Researcher: The target is a SWIM-type domain-containing protein from Magnoliopsida, possibly just one domain of it, and the binder is a 93-residue minibinder.

Target: MTSNWAESFNNTTKDARGFPITAAVAFLRSKVQKWFASRKEKADKWTKPLAPEMEEDLALHFEKGRYLNVDSCGPYTLQVHPGGTVMTGGVVDLQEHTCTCGLFQCMKFPCPHACAASQERSISAYTLCSPYYTTEYWRRHMKEQLCQLVTRMIGNCLMTSRT

Starting design: GKVLSFKEILDLYRKGKLNAMVIIKIQKKNGEIEYEYLESLDELSDEKIKKIASSKNQKPRRNSGSSDRRYFDAEVEDGDEKLYITIYARLKN

Structure prediction before any mutation:
Amino acid sequence: MTSNWAESFNNTTKDARGFPITAAVAFLRSKVQKWFASRKEKADKWTKPLAPEMEEDLALHFEKGRYLNVDSCGPYTLQVHPGGTVMTGGVVDLQEHTCTCGLFQCMKFPCPHACAASQERSISAYTLCSPYYTTEYWRRHMKEQLCQLVTRMIGNCLMTSRT
Amino acid sequence: GKVLSFKEILDLYRKGKLNAMVIIKIQKKNGEIEYEYLESLDELSDEKIKKIASSKNQKPRRNSGSSDRRYFDAEVEDGDEKLYITIYARLKN
């Protein structure tokens, strides 16, 4: 979705290359406004707690961890491992949001070990995700992120045309 | 402990004696794979519940590392898509 926006914007700027600079800016602004309206409508209809791609990633991480064994080391500390072999698993801290595999704290999103651990403790995996992945954050900041990209692309176009 | 059938999972869930989440792996006609996370059984539609109950590919399973966890797998056809549904259940004490 985001990569399609950048590709669509590049195609739009190609269409405007023969226009005066002020007309090219107005043309791009109109295209961006239509794109915002479409994206806002999709975001307003989305009812899950995380943005669409993050909901899918969460499900994938649960699937990757479905057969892992979970041993309690404390109220919020769990050792997660494949079982029956020398351990290559992770030690999860559900309070600090860390795993010795490194991914939980690096992504600020539960790794497969953390997903398995959350099941053992009946803790909602949504509480383990950064607020940056929530649908609420996605809706609130979508326009600002796109405006920053448009500003950079318009600036690049003006710099190219000034030479 | 014993494995749970889909009917037993539903009955225990409706009595408040079981927590459950659902993962749906969706195999599209073109071969693409998508995943869907449902935090509770309440998010399963009545249509999907009926399809799971009538599925010929139901596989109840117990997690070997916990007496409280149960898995239930089913394969369901939905139009041109094939759904691999896993219920991750945990018995309440």

How does the binder sit?

Modeller: Its strands lie against a target helix. The binder's Met21, Ile23, Tyr37 and Tyr88 gather around the target's Phe62. Its Tyr71, Asp73 and Thr86 meet target Arg66, while its Arg69 and Arg90 form salt bridges with target Glu120. All the structures and outcomes here come from computational predictions of the interface, not from measurements.

Researcher: What impact does S66R have on binding strength?

Modeller: Predicted binding strength drops sharply. The binder's loop residue Ser66 has no stable contact, whereas arginine hydrogen-bonds to the backbone of target Val70 and pairs with Glu120. Elsewhere, binder Tyr35 and Tyr88 lose hydrogen bonds to the target, and Tyr71 no longer rests on target Arg66. The new contacts may come at the cost of the wider fit.

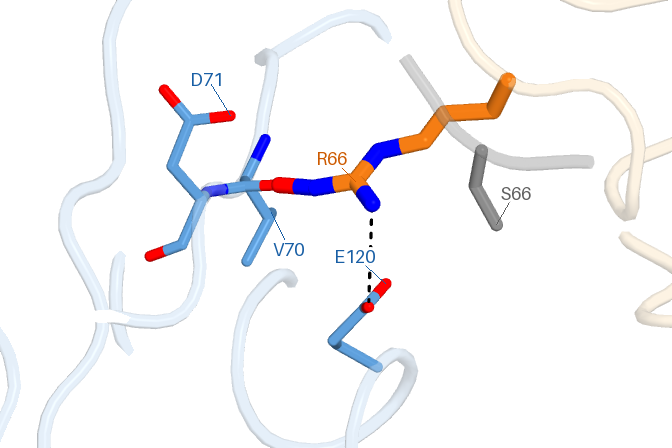
S66R near target Val70, Asp71 and Glu120, with the old side chain gray, the new one orange and target residues blue. Each close-up shows one of several predicted models, with close polar atoms joined by dashes; the description keeps to bonds found in a majority of the models.

Researcher: Does L38V/D73L make the binder less effective?

Modeller: Yes, it is predicted to be far less effective. In the running best, binder Leu38 only grazes target Lys48, and Asp73 forms a salt bridge with target Arg66. The variant cannot be placed reliably on the target. Leucine cannot replace that charge pairing, a plausible cause, though neither mutation is tested alone.

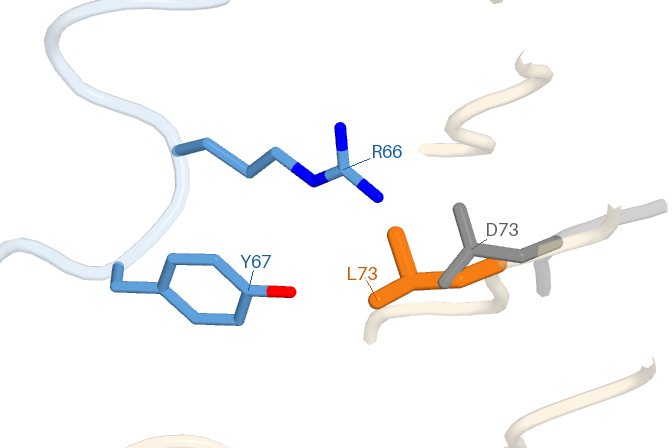
D73L with target Arg66 and Tyr67.

Researcher: What consequence does Y37F/S64N have?

Modeller: Modelled binding becomes weaker. The binder's Phe37 keeps tyrosine's contacts with target Leu58, Ala59, Phe62 and Tyr126, but not its backbone hydrogen bond to Lys48. Asn64 brushes target Asn69, where serine had no lasting contact. Binder Glu43 also loses its salt bridge to Lys48, and Asp68 approaches the like-charged target Glu120. This suggests a shifted polar network, with either mutation possibly responsible.

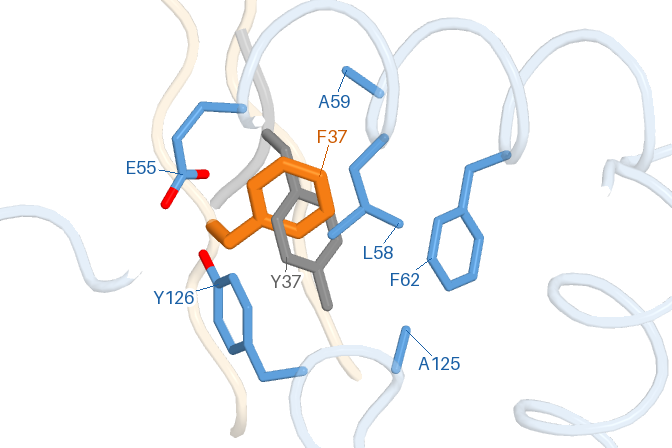
Y37F among target Leu58, Ala59, Phe62 and Tyr126.

Researcher: Does binding rise after Y35D/R69P?

Modeller: No, it falls steeply in the prediction. Binder Tyr35 normally lies against target Leu60 and Glu63, with a backbone hydrogen bond to Glu56, and Arg69 pairs with target Glu120. The variant has no dependable placement. Aspartate could be repelled by the target's glutamates, while proline removes a positive charge and suits a strand poorly.

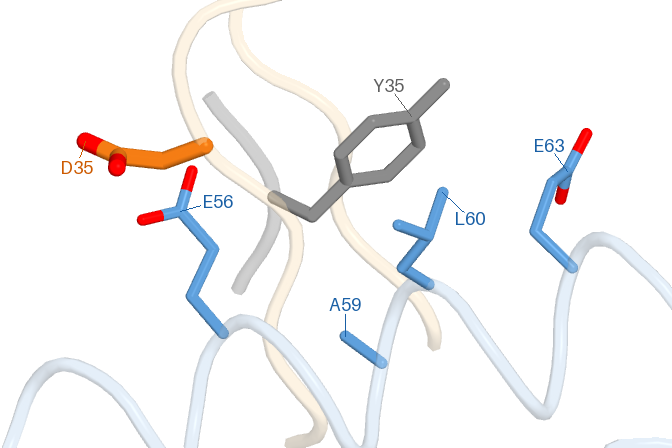
Y35D, with the variant laid onto the earlier design's pose, near target Glu56, Leu60 and Glu63.

Researcher: What's the verdict on I23L/E36A?

Modeller: Unfavorable, with weaker binding expected. The binder's Leu23 keeps isoleucine's contacts with target Ala59 and Phe62 and adds Glu63. Ala36, like the glutamate before it, only skims Ala59. Binder Tyr35 gains contact with Ala59 but loses its backbone hydrogen bond to Glu56. These small shifts don't clearly explain the decline.

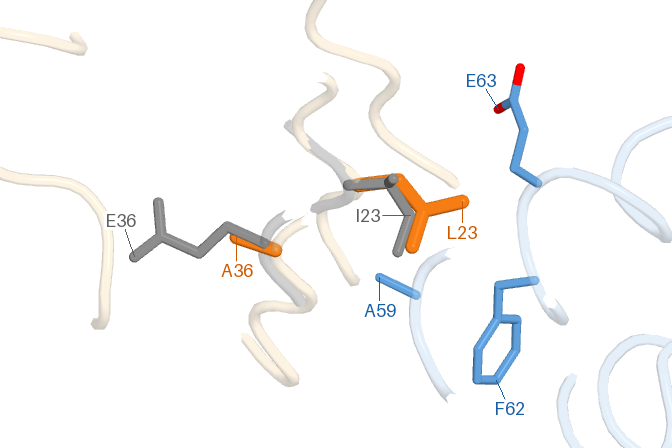
I23L/E36A with target Ala59, Phe62 and Glu63.

Researcher: Does G65M give better affinity than the running best has?

Modeller: No, predicted affinity is much poorer. Binder Gly65 sits in a loop, just brushing target Asn69, and with methionine there the binding arrangement becomes uncertain. Glycine permits backbone angles that other residues resist, so the loop may need its flexibility or its small size.

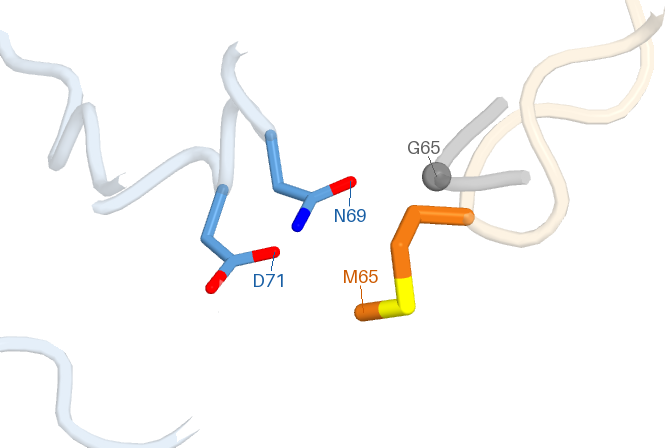
G65M near target Asn69 and Asp71.

Researcher: How does E34R affect binding strength?

Modeller: Computed binding strength increases, and this variant becomes the running best. Glu34, on the binder's second strand, makes only slight contact with target Glu56, which carries the same charge. Arginine forms a salt bridge with it. Replacing likely repulsion with attraction probably explains the gain, even though binder Arg90 loses its salt bridge to target Glu120.

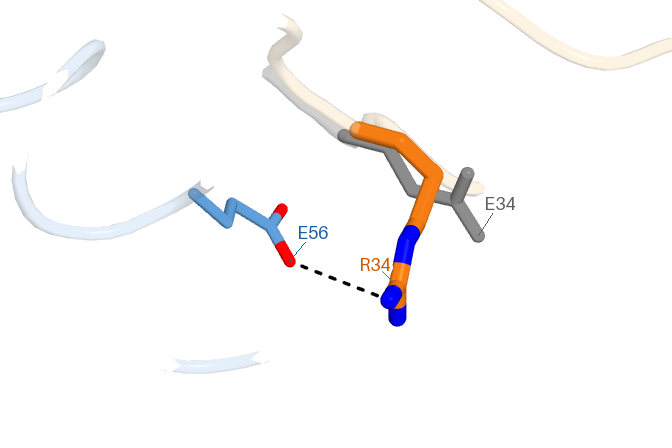
E34R with target Glu56.

Researcher: Does N19S/E36W leave the binder less effective?

Modeller: Yes, less effective by the prediction. Binder Asn19 hydrogen-bonds to target Ser122, which the shorter serine hardly reaches. Trp36 trades glutamate's faint contact with Ala59 for packing against target Trp46 and Lys48, and binder Arg90 regains its salt bridge. The lost hydrogen bond may outweigh these additions, or the bulky ring may carry its own cost.

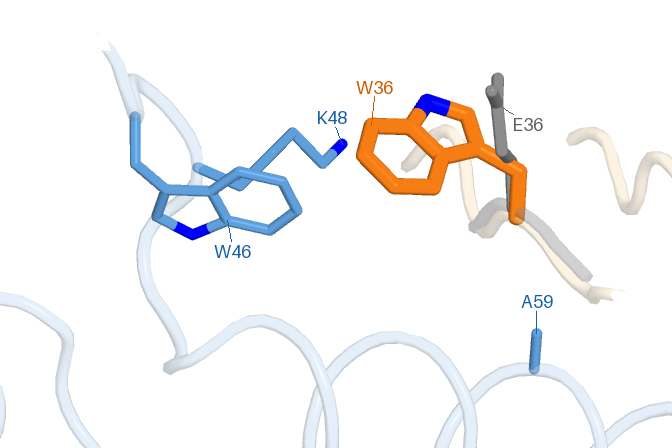
E36W with target Trp46, Lys48 and Ala59.

Researcher: What follows from R34E/R90V?

Modeller: Binding is predicted to weaken. Restoring binder Glu34 undoes the earlier gain and removes the salt bridge to target Glu56. Val90 rests against target Gln119, but lacks arginine's hydrogen bonds to Ser122 and the Glu120 backbone. Binder Arg69 gains a hydrogen bond to Gln119, while Tyr88 loses one to the Phe62 backbone. The reversal could account for the decline, so valine's effect is unclear.

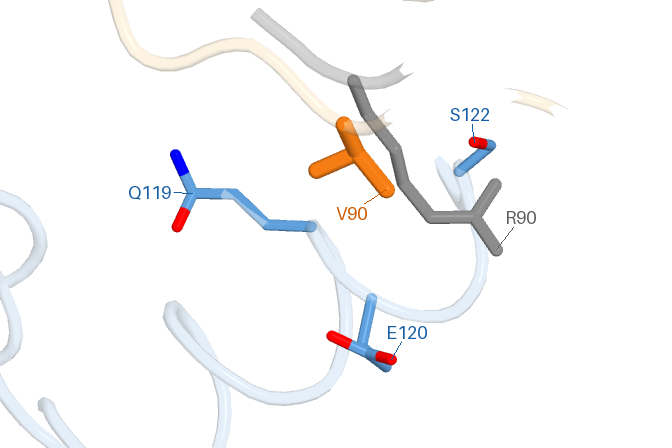
R90V with target Gln119, Glu120 and Ser122.

Researcher: Does binding go up with E39R/E43F?

Modeller: No, modelled binding falls a long way. In the running best, binder Glu39 hydrogen-bonds to target Ser124 and lies against Tyr126, while Glu43 pairs with Lys48. No trustworthy arrangement emerges for the variant. Removing both loop acids and adding a positive charge probably suits the area around Lys48 badly, though their shares can't be separated.

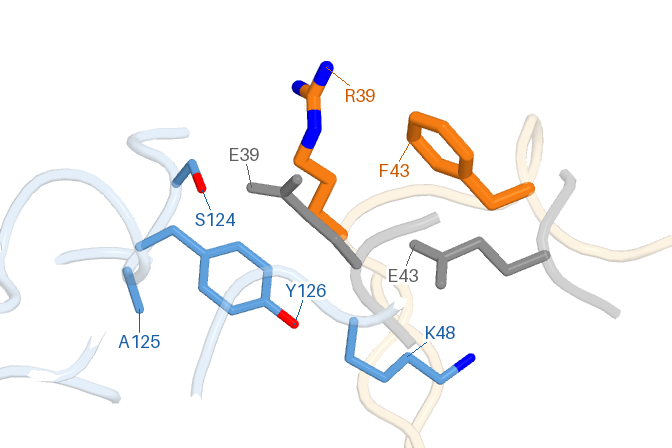
E39R/E43F near target Lys48, Ser124 and Tyr126.

Researcher: And the verdict on Y37M/Y88D?

Modeller: Unfavorable, since computed binding is weaker. The binder's Met37 keeps tyrosine's hydrophobic contacts and its backbone hydrogen bond to target Lys48. Asp88 gives up tyrosine's contacts with target Phe62, Glu63 and Arg66 and only grazes Gln119. Binder Asn19 also loses its hydrogen bond to Ser122. A new negative charge near the target's glutamates may hurt, or methionine may fit less snugly than a ring.

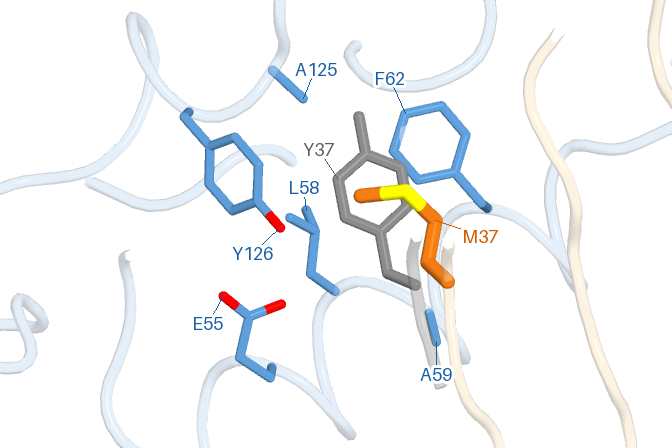
Y37M among target Leu58, Ala59, Phe62 and Tyr126.

Researcher: Does Y35H/E36Q improve affinity over the running best?

Modeller: No, predicted affinity is about equal, so the running best stays. The binder's His35 keeps tyrosine's packing against target Glu56 and Leu60 and its backbone hydrogen bond, and adds a further hydrogen bond to Glu56. Gln36 remains at the fringe of Ala59. Binder Arg34 loses its salt bridge to Glu56, so the changes may offset each other.

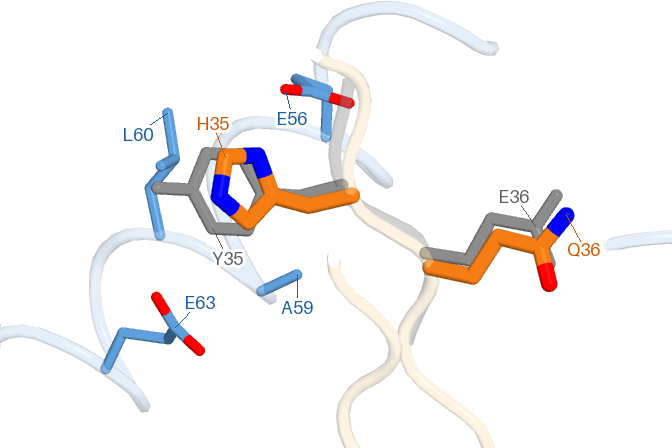
Y35H/E36Q with target Glu56, Ala59, Leu60 and Glu63.

Researcher: What does D68R do to binding strength?

Modeller: Expected binding strength is essentially unaffected, and the mutation isn't kept. Neither aspartate nor arginine at this binder loop position holds a lasting contact with the target, which is probably why reversing the charge matters so little.

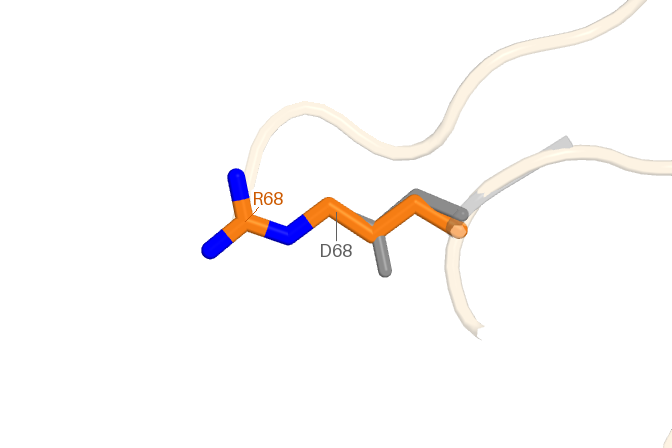
D68R, with no target residue close enough to be drawn.

Researcher: Is the binder less effective with Y88N/R90T?

Modeller: No, it is predicted to be more effective, and this becomes the running best. The binder's Asn88 gives up tyrosine's packing and hydrogen bonds, only brushing target Phe62 and Gln119. Thr90 exchanges arginine's contacts with target Glu120 and Ser122 for hydrogen bonds to the backbone and side chain of Gln119. Smaller, uncharged polar residues may let this strand settle better, but neither mutation can be credited alone.

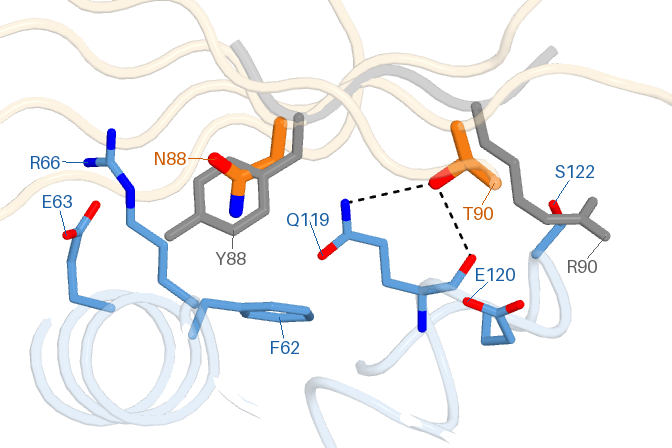
Y88N/R90T near target Phe62, Arg66, Gln119 and Glu120.

Researcher: What is the consequence of M21N/I33T?

Modeller: Modelled binding becomes weaker. Binder Met21 nestles against target Phe62 and Gln119, whereas the shorter, polar asparagine just reaches Phe62. Thr33 grazes target Glu56, where isoleucine had no steady partner. Binder Thr86 gains packing against Arg66, and Arg34 loses its salt bridge. Poorer hydrophobic cover of Phe62 is a plausible cause.

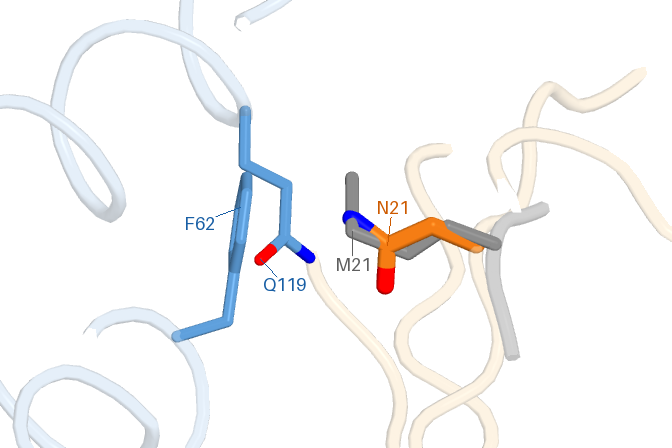
M21N with target Phe62 and Gln119.

Researcher: Does binding rise with I33T alone?

Modeller: No, it stays about flat in the prediction, and the mutation isn't kept. Binder Thr33 again only grazes target Glu56. The Arg34 salt bridge goes, as do Tyr35's packing on Glu56 and a hydrogen bond from Thr90 to Gln119, with little apparent cost. That points to M21N as the cause of the previous decline. It also suggests that removing Glu34's repulsion may matter more than holding the salt bridge.

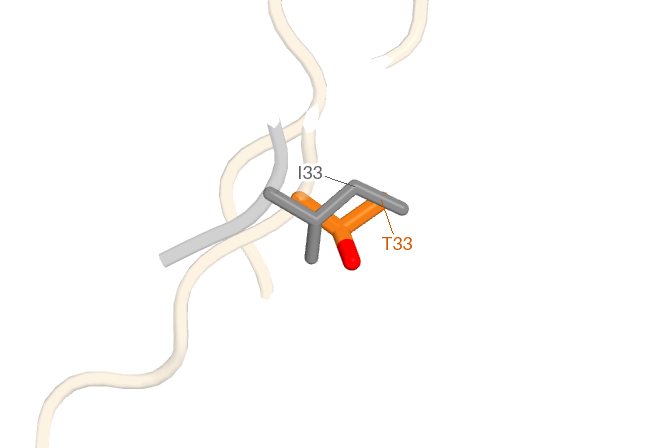
I33T, with no target residue near enough to be shown.

Researcher: Which design is best overall?

Modeller: The one carrying E34R/Y88N/R90T. Its predicted binding is far better than the starting design's, and its interface is modelled with confidence.

Final design: GKVLSFKEILDLYRKGKLNAMVIIKIQKKNGEIRYEYLESLDELSDEKIKKIASSKNQKPRRNSGSSDRRYFDAEVEDGDEKLYITINATLKN

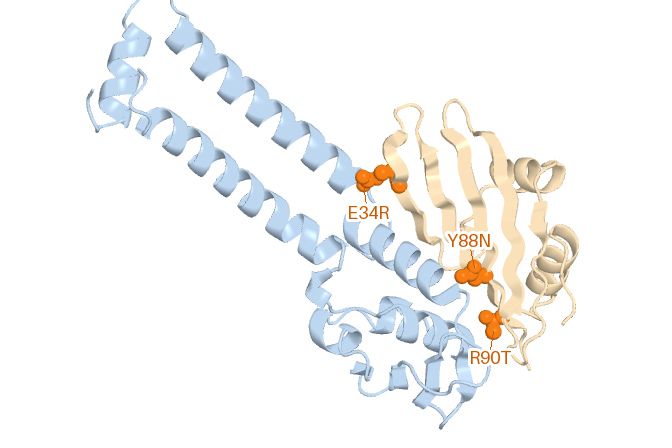
The whole final complex, with the target pale blue, the binder pale orange and the side chains that differ from the start as orange spheres.

Researcher: What does this target want from a binder?

Modeller: The predictions favor hydrophobic cover for the target's Ala59 and Phe62, supplied by binder Met21, Ile23 and Tyr37, with a ring at position 35 against Leu60. Around that core they favor matched charges: binder Arg34 facing target Glu56, Glu43 facing Lys48, Arg69 facing Glu120 and Asp73 facing Arg66. Binder Asn19, Glu39, Tyr71 and Thr86 add hydrogen bonds, and the small polar pair Asn88 and Thr90 suits the area by target Gln119. Much of this rests on paired mutations, so individual roles remain inferences.

The predictions argue against an acid at binder position 34, probably also at 35 and 88, and against a short polar residue at 21. They also disfavor stripping away the acids that face target Lys48 and Arg66, or putting large side chains at binder loop positions 65 and 66, even when these add contacts.